The target is the ribosome maturation factor RimM from Bacillota: MNSDKLVAIGKIAGTYGYAGWLKVIPLTDFPERFYKLDKVILNQGGKLGTFLVDGLKAHNNFYLFKFSGIDTVEVAQGFQNGILQIDESELYPLPEGYFYHFQLQGLSVYDEEKGLLGELTDIIETGANDVYVVDSPQYGEILIPAIKDVILAVKLEEKRMEIKLLPGLIED

The starting design is a 70-residue minibinder: SKKKFIEELETIDSMRAQEVLRLAKRFIKAFGGLKYMAADFIDSWAKNPGDMKLVRDFKAAVKKWLKANQ

Backbone model:
């Protein structure tokens, strides 16, 4: 198991009930993907273990996970603050036009008119639409809304994002 | 430094939209006091880029925050 290829998808925030259920706060924008998982890696303080998912339910703003072998609240409490991770190769395919944040970091961002702007260095999660942060040598830090009128193409194989700057995004 | 950040805020009225967005990012990443208002501002702006009312409203929130944190 190569921890350098693991992607965090949730954080254990506590226990639920007496049968070993764990409360998990999603660390992904697409928590509906949890229902497709058959196993996860639990990382607690750098100690990794692979666990089968026996049950999953949505509950308010978190998810309840039941793992094979974690059958009592006493055992479950030992995983408090642990991180749920999966191998990068096991990522659930996202809908067309959606990408995991790690796939986008480091992309070269090109504007239709201005050409190469710079590198995508950060993503701000806003609940509805993400905002991409581009570090441009020419323009400084540029905040780009991740909406389809602006994001024209993401070509992961070329490490390239093509955009169209809307009026007012760089120049006032 | 926090002192330098506060000094930058004294020029908020003259900031352009991208400067205000970069400021909002700094509140989200570094400060808890306006974190949620900054996130709401950026989310609203992402839906309607160029809406200057959003920029003005966030500037007003920053000015109120600045007075409370002097």
């Amino acid at each position: 198991m190569n921890s350098d290829k693991l992607v965090a998808i949730g954080k254990i925030a506590g226990t639920y009930g007496y049968a070993g259920w764990l409360k998990v706060i999603p660390l992904t924008d697409f928590p509906e993907r949890f229902y497709k998982l058959d196993k996860v890696i639990l990382n607690q303080g750098g100690k990794l273990g692979t666990f089968l998912v026996d049950g999953l339910k949505a509950h308010n703003n978190f998810y309840l996970f039941k793992f094979s072998g974690i059958d009592t609240v006493e055992v479950a409490q030992g995983f408090q603050n642990g991180i749920l991770q999966i191998d990068e190769s096991e990522l659930y395919p996202l809908p067309e036009g959606y990408f995991y944040h790690f796939q986008l970091q480091g992309l070269s961002v090109y504007d239709e008119e201005k050409g190469l702007l710079g590198e995508l260095t950060d993503i701000i999660e806003t609940g509805a639409n993400d905002v991409y942060v581009v570090d441009s040598p020419q323009y400084g830090e540029i905040l780009i809304p991740a909406i389809k009128d602006v994001i024209l193409a993401v070509k992961l194989e070329e490490k390239r994002m093509e955009i169209k700057l809307l009026p007012g995004l760089i120049e006032d | 430094s926090k002192k330098k950040f506060i000094e930058e805020l004294e020029t908020i009225d003259s900031m352009r939209a991208q400067e205000v967005l970069r400021l909002a990012k700094r509140f989200i990443k570094a400060f808890g006091g306006l974190k949620y208002m900054a996130a709401d501002f950026i989310d609203s702006w992402a839906k309607n880029p160029g809406d200057m009312k959003l920029v003005r409203d966030f500037k007003a929130a920053v000015k109120k925050w600045l007075k409370a944190n002097q």

The site spans target residues Asp122 to Glu171, so any residue numbered 70 or below belongs to the binder. Target strands present the nonpolar Ile124, Val131, Leu143 and Pro145 beside the acidic Glu141, and loops add Thr126 to Asp130, Ile147, and Leu166 to Glu171. The binder approaches mainly with its second and third helices. All structures here are computed models, and all binding outcomes are predictions drawn from them, not measurements.

## Variant 1: position 25

The first swap is lysine 25 to arginine, in helix 2. Lys25 lies against the target's Ile124 and Val133 and forms a salt bridge with Glu141. The swap is predicted to impair binding severely. No reliable bound arrangement emerges, so new contacts cannot be assigned. The charge is unchanged, which suggests that arginine's broad tip fits less well than lysine's slender one. The starting design remains the current lead.

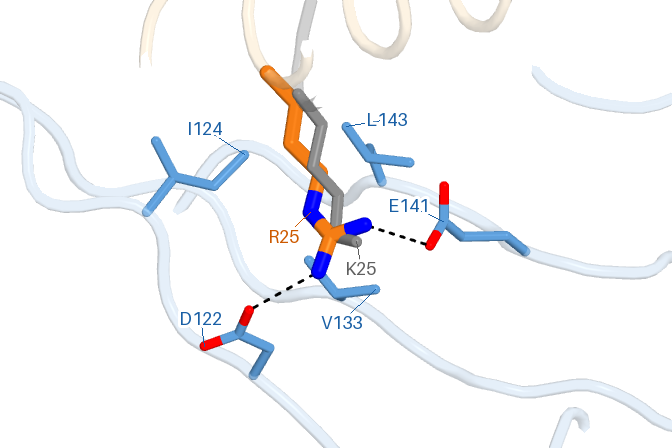
Lysine 25 (gray) to arginine (orange), with target residues Asp122, Ile124, Val133, Glu141 and Leu143 in blue. Each close-up shows one of several predicted models, with close polar atoms joined by dashes; the discussion ignores those that don't recur across predictions.

## Variant 2: positions 22 and 43

This variant combines arginine 22 to isoleucine with aspartate 43 to isoleucine. Arg22 hydrogen-bonds to the target backbone at Glu141, while Asp43, in helix 3, bonds to Thr126 and the backbone of Ala128. The modelled interaction gets weaker, and the binder's placement is uncertain. Isoleucine side chains cannot make those hydrogen bonds, but the blame cannot be divided between the swaps. Neither is kept.

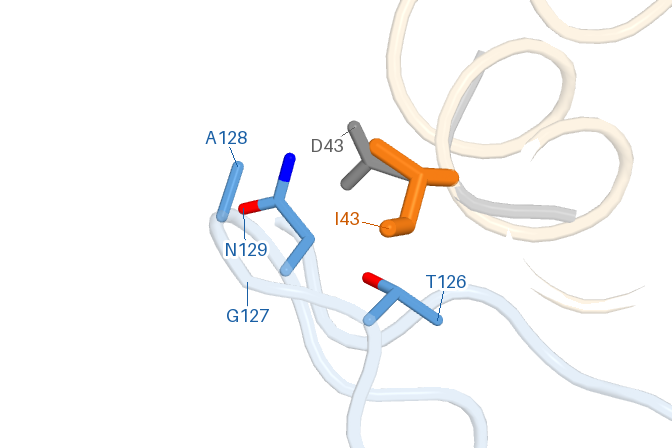
Aspartate 43 to isoleucine, overlaid on the earlier pose beside target residues Thr126 to Asn129.

## Variant 3: position 43

Changing aspartate 43 to phenylalanine puts an aromatic ring in place of the polar partner of the target's Thr126 and Ala128. The modelled interface improves, and this becomes the current lead.

The binder shifts, and Phe43 nestles among Thr126, Ala128, Asn129, Val131, Pro145 and Ile147. Binder residues Ala17, Arg22 and Lys25 gain contacts with Leu169, the Tyr139 backbone and Leu143, respectively. Meanwhile, Lys29 loses its salt bridge to Asp122, and Trp45 leaves Val131 and Pro145. Burying a ring in this largely nonpolar patch probably outweighs those losses.

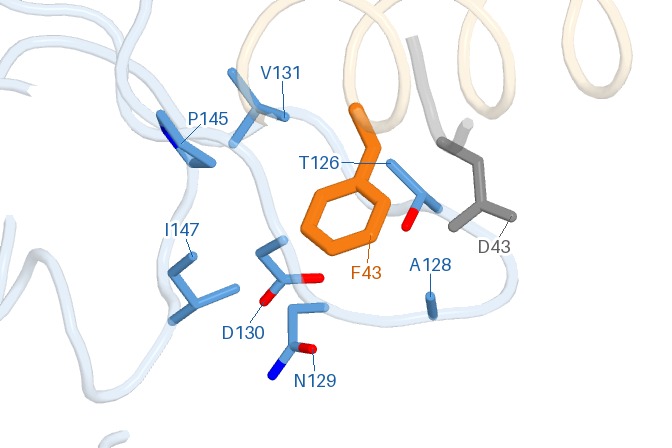
Aspartate 43 to phenylalanine, with target residues including Thr126, Val131, Pro145 and Ile147.

## Variant 4: position 47

Next comes lysine 47 to serine, in helix 3. In the current lead, Lys47 rests on the target's Ile147. The swap is predicted to be very harmful and is dropped. The model finds no dependable pose, but serine is plausibly too short to replace the packing of lysine's hydrocarbon stem.

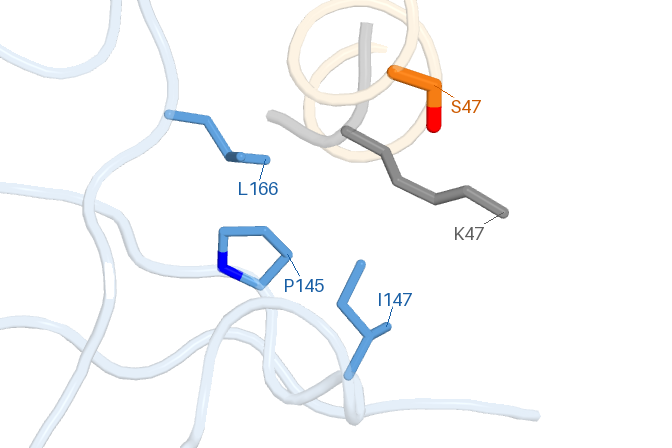
Lysine 47 to serine, near the target's Pro145, Ile147 and Leu166.

## Variant 5: positions 28 and 47

Here isoleucine 28 to methionine accompanies lysine 47 to serine. Ile28, in helix 2, only grazes the target's Ile124, and Lys47 leans on Ile147. The modelled interface deteriorates sharply, leaving no credible docking, and the lead stands. Ser47 alone already gives a large predicted loss, so this says little about Met28.

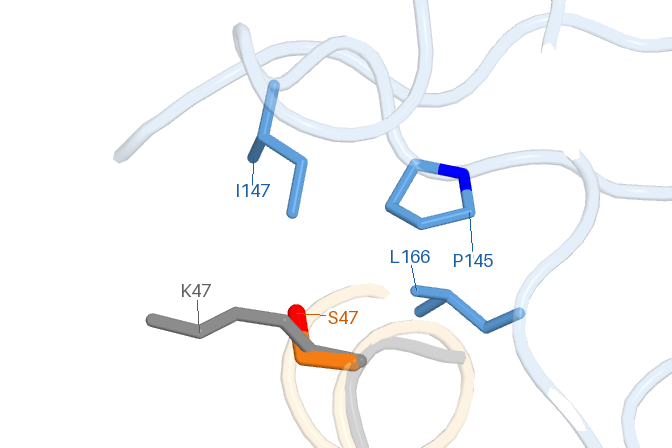
Lysine 47 to serine, overlaid on the earlier pose with the target's Pro145, Ile147 and Leu166.

## Variant 6: position 36

The swap is tyrosine 36 to aspartate, at a helix 3 position with no lasting target contact. Predicted binding is greatly impaired, and the variant is set aside. Its placement is unresolved, and the contacts do not explain the result.

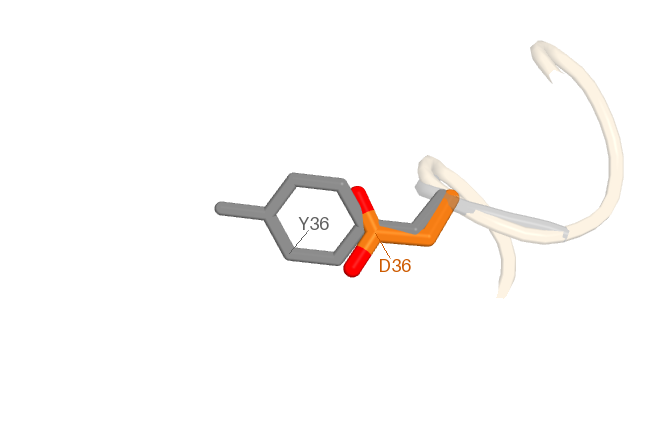
Tyrosine 36 to aspartate, overlaid on the earlier pose, with no target residue near enough to draw.

## Variant 7: position 5

Phenylalanine 5 to leucine alters a helix 1 residue that has no regular partner on the target. The modelled interaction gets much weaker, with no trustworthy pose, so the lead is unchanged. The smaller side chain might alter the binder's own packing, but no interface contact accounts for the loss.

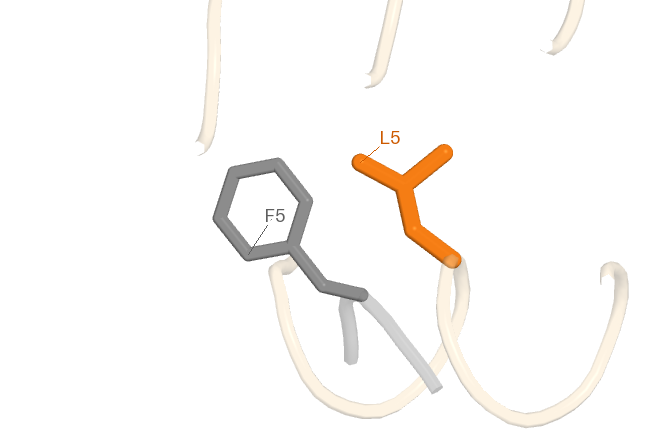
Phenylalanine 5 to leucine, with no target residue within drawing range.

## Variant 8: positions 5 and 28

This variant pairs phenylalanine 5 to leucine with isoleucine 28 to methionine. Phe5 stays off the target, and Ile28 just brushes Ile124. Together the swaps are predicted to improve binding, and both join Phe43 in the current lead.

Met28 now sits against Ile124, the binder's Arg16 gains a salt bridge to Glu171, and Leu5 remains off the interface. Methionine's longer, flexible chain probably closes a gap. Comparison with variant 7 shows Met28 helping when Leu5 is present, but leaves open whether Leu5 adds anything.

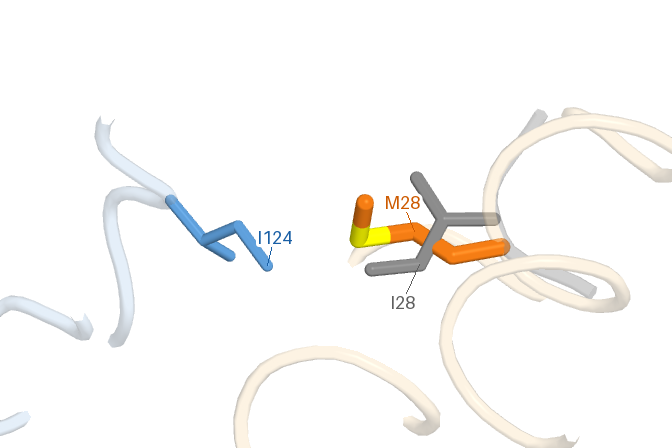
Isoleucine 28 to methionine, beside the target's Ile124.

## Variant 9: position 47

Lysine 47 to serine is now applied to the new lead, where Lys47 still meets the target's Ile147. The swap is predicted to impair binding strongly and is not kept. Ser47 hardly reaches Ile147, the binder's Phe43 loses Thr126 and Ala128, and Asp40 loses a hydrogen bond to the Gly127 backbone. The long lysine therefore seems to help seat helix 3 as a whole.

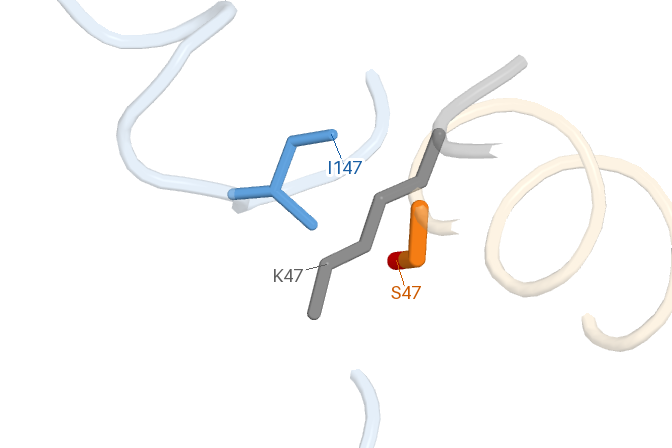
Lysine 47 to serine beside the target's Ile147, with the old binder overlaid on the new pose.

## Variant 10: position 45

The swap is tryptophan 45 to tyrosine, in helix 3. Although Trp45 belongs to the starting interface, it has no persistent target contact in the current lead. The change is predicted to be helpful and is carried forward. Tyr45 also lacks a stable target partner, and Asp40 loses its bond to Gly127, so the contacts leave the gain unexplained.

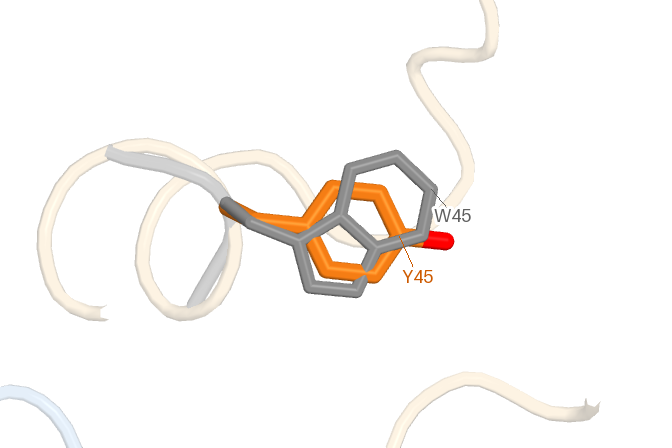
Tryptophan 45 to tyrosine, with no target residue close enough to show.

## Variant 11: position 49

Proline 49 to tyrosine changes a binder loop residue that lies against the target's Gly168 and Leu169. The modelled interface deteriorates, and proline stays.

Tyr49 keeps those partners, adds Leu166 and Pro167, and hydrogen-bonds to the Pro167 backbone. However, the binder's Ala17 and Gln18 lose their contacts with Leu169, and Ala39 leaves Thr126. The larger side chain appears to gain local contacts at the expense of both helices.

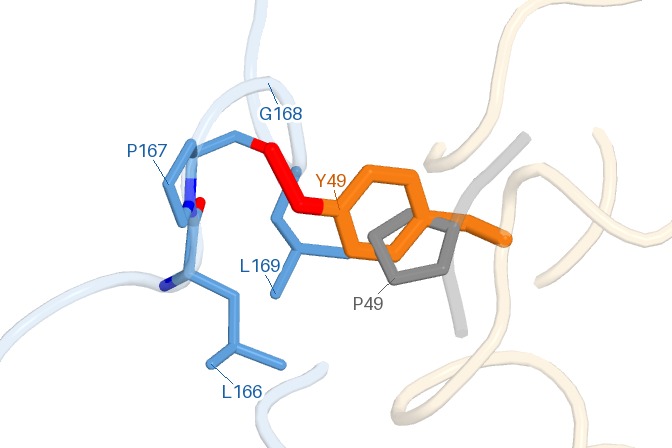
Proline 49 to tyrosine, alongside target residues Leu166 to Leu169.

## Variant 12: positions 18 and 21

Helix 2 receives two swaps, glutamine 18 to methionine and leucine 21 to tyrosine. Gln18 touches the target's Ile142 and hydrogen-bonds to the backbones of Leu143 and Leu169, while Leu21 presses on Leu143. The pair is predicted to be very harmful, gives no convincing pose, and is discarded. Methionine lacks the bonding amide and tyrosine may crowd Leu143, so either could be responsible.

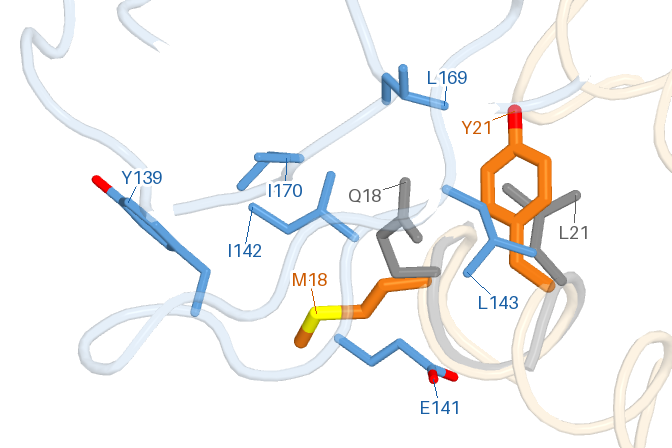
Glutamine 18 to methionine and leucine 21 to tyrosine, overlaid on the earlier pose near the target's Ile142, Leu143 and Leu169.

## Variant 13: position 18

Glutamine 18 to arginine changes only the residue bridging the target backbone at Leu143 and Leu169. The modelled interaction becomes far weaker, and Gln18 is retained. No reliable pose is available to inspect. Glutamine's compact amide both donates and accepts hydrogen bonds, whereas arginine's longer side chain only donates, so it probably cannot form the same bridge.

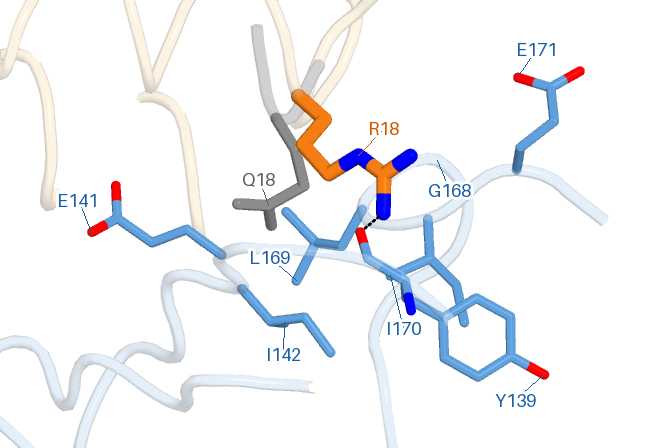
Glutamine 18 to arginine, with target residues including Glu141, Ile142, Leu169 and Glu171.

## Variant 14: position 36

Tyrosine 36 to aspartate is made in a lead that now carries Leu5, Met28 and Tyr45. Tyr36 still has no consistent target contact. This time the swap is predicted to improve binding, giving a new current lead.

Asp36 does not engage the target either, but the binder's Asp40 regains its bond to the Gly127 backbone. The contrast with variant 6 suggests an indirect effect that depends on the rest of the binder.

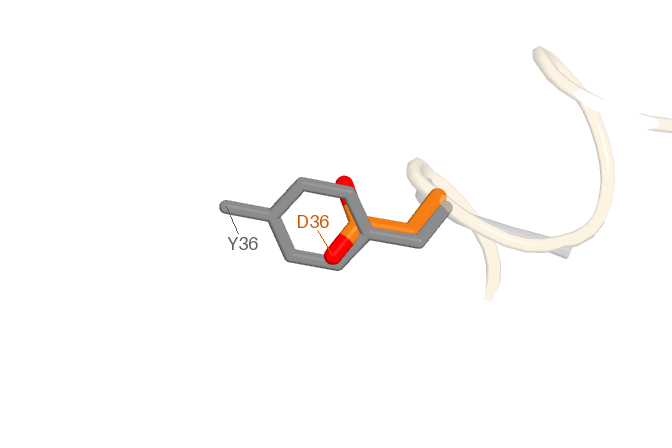
Tyrosine 36 to aspartate, with no target residue near enough to appear.

## Variant 15: positions 40 and 49

This variant joins aspartate 40 to histidine with proline 49 to histidine. Asp40 bonds to the target's Gly127 backbone, and Pro49 rests on Gly168 and Leu169. The modelled interaction gets weaker, and neither swap is kept.

His40 loses the bond and only skims Thr126. His49 keeps proline's partners and bonds to the Pro167 backbone, while the binder's Lys29 regains its salt bridge with Asp122. The lost Gly127 bond may matter, but variant 10 improves without it, and the two swaps cannot be separated.

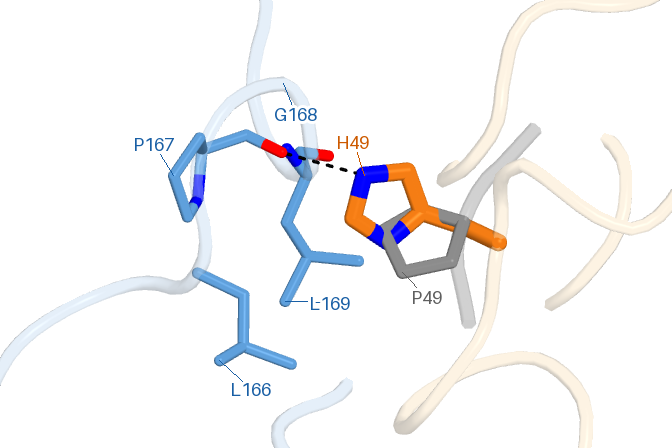
Proline 49 to histidine, alongside target residues Leu166 to Leu169.

## The resulting design

Variant 14 ranks best overall: SKKKLIEELETIDSMRAQEVLRLAKRFMKAFGGLKDMAADFIFSYAKNPGDMKLVRDFKAAVKKWLKANQ

It differs from the start at Leu5, Met28, Asp36, Phe43 and Tyr45. Its predicted binding is far better, and its interface is modelled with confidence.

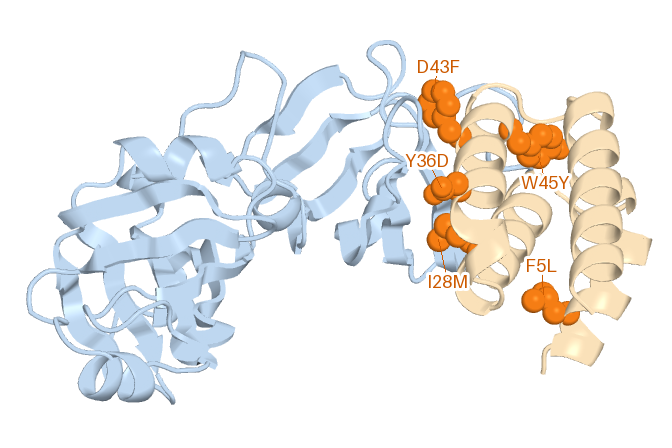
The whole final complex, with the target pale blue, the binder pale orange and the side chains that differ from the start as orange spheres.

## What this target wants

On binder helix 2, the predictions favor a glutamine at 18 to bridge the target backbone, and a lysine at 25 that lies across nonpolar residues while pairing with Glu141. Leu21 and a flexible Met28 cover the target's Leu143 and Ile124, Arg22 bonds to the strand backbone, and nearby Arg16 pairs with Glu171.

On helix 3, they favor an aromatic ring at 43 for the patch around the target's Val131 and Pro145, flanked by nonpolar Ile42 and Ala46. Position 47 appears to need a side chain long enough to reach Ile147. The best design also keeps Asp40 and the compact loop residue Pro49 against the target's loops.

The predictions disfavor arginine at 18 or 25, serine at 47, and a bulky tyrosine at 49 despite its extra contacts. Swaps off the interface, such as those at 5 and 36, fare differently in different backgrounds and are best judged in the design that will carry them.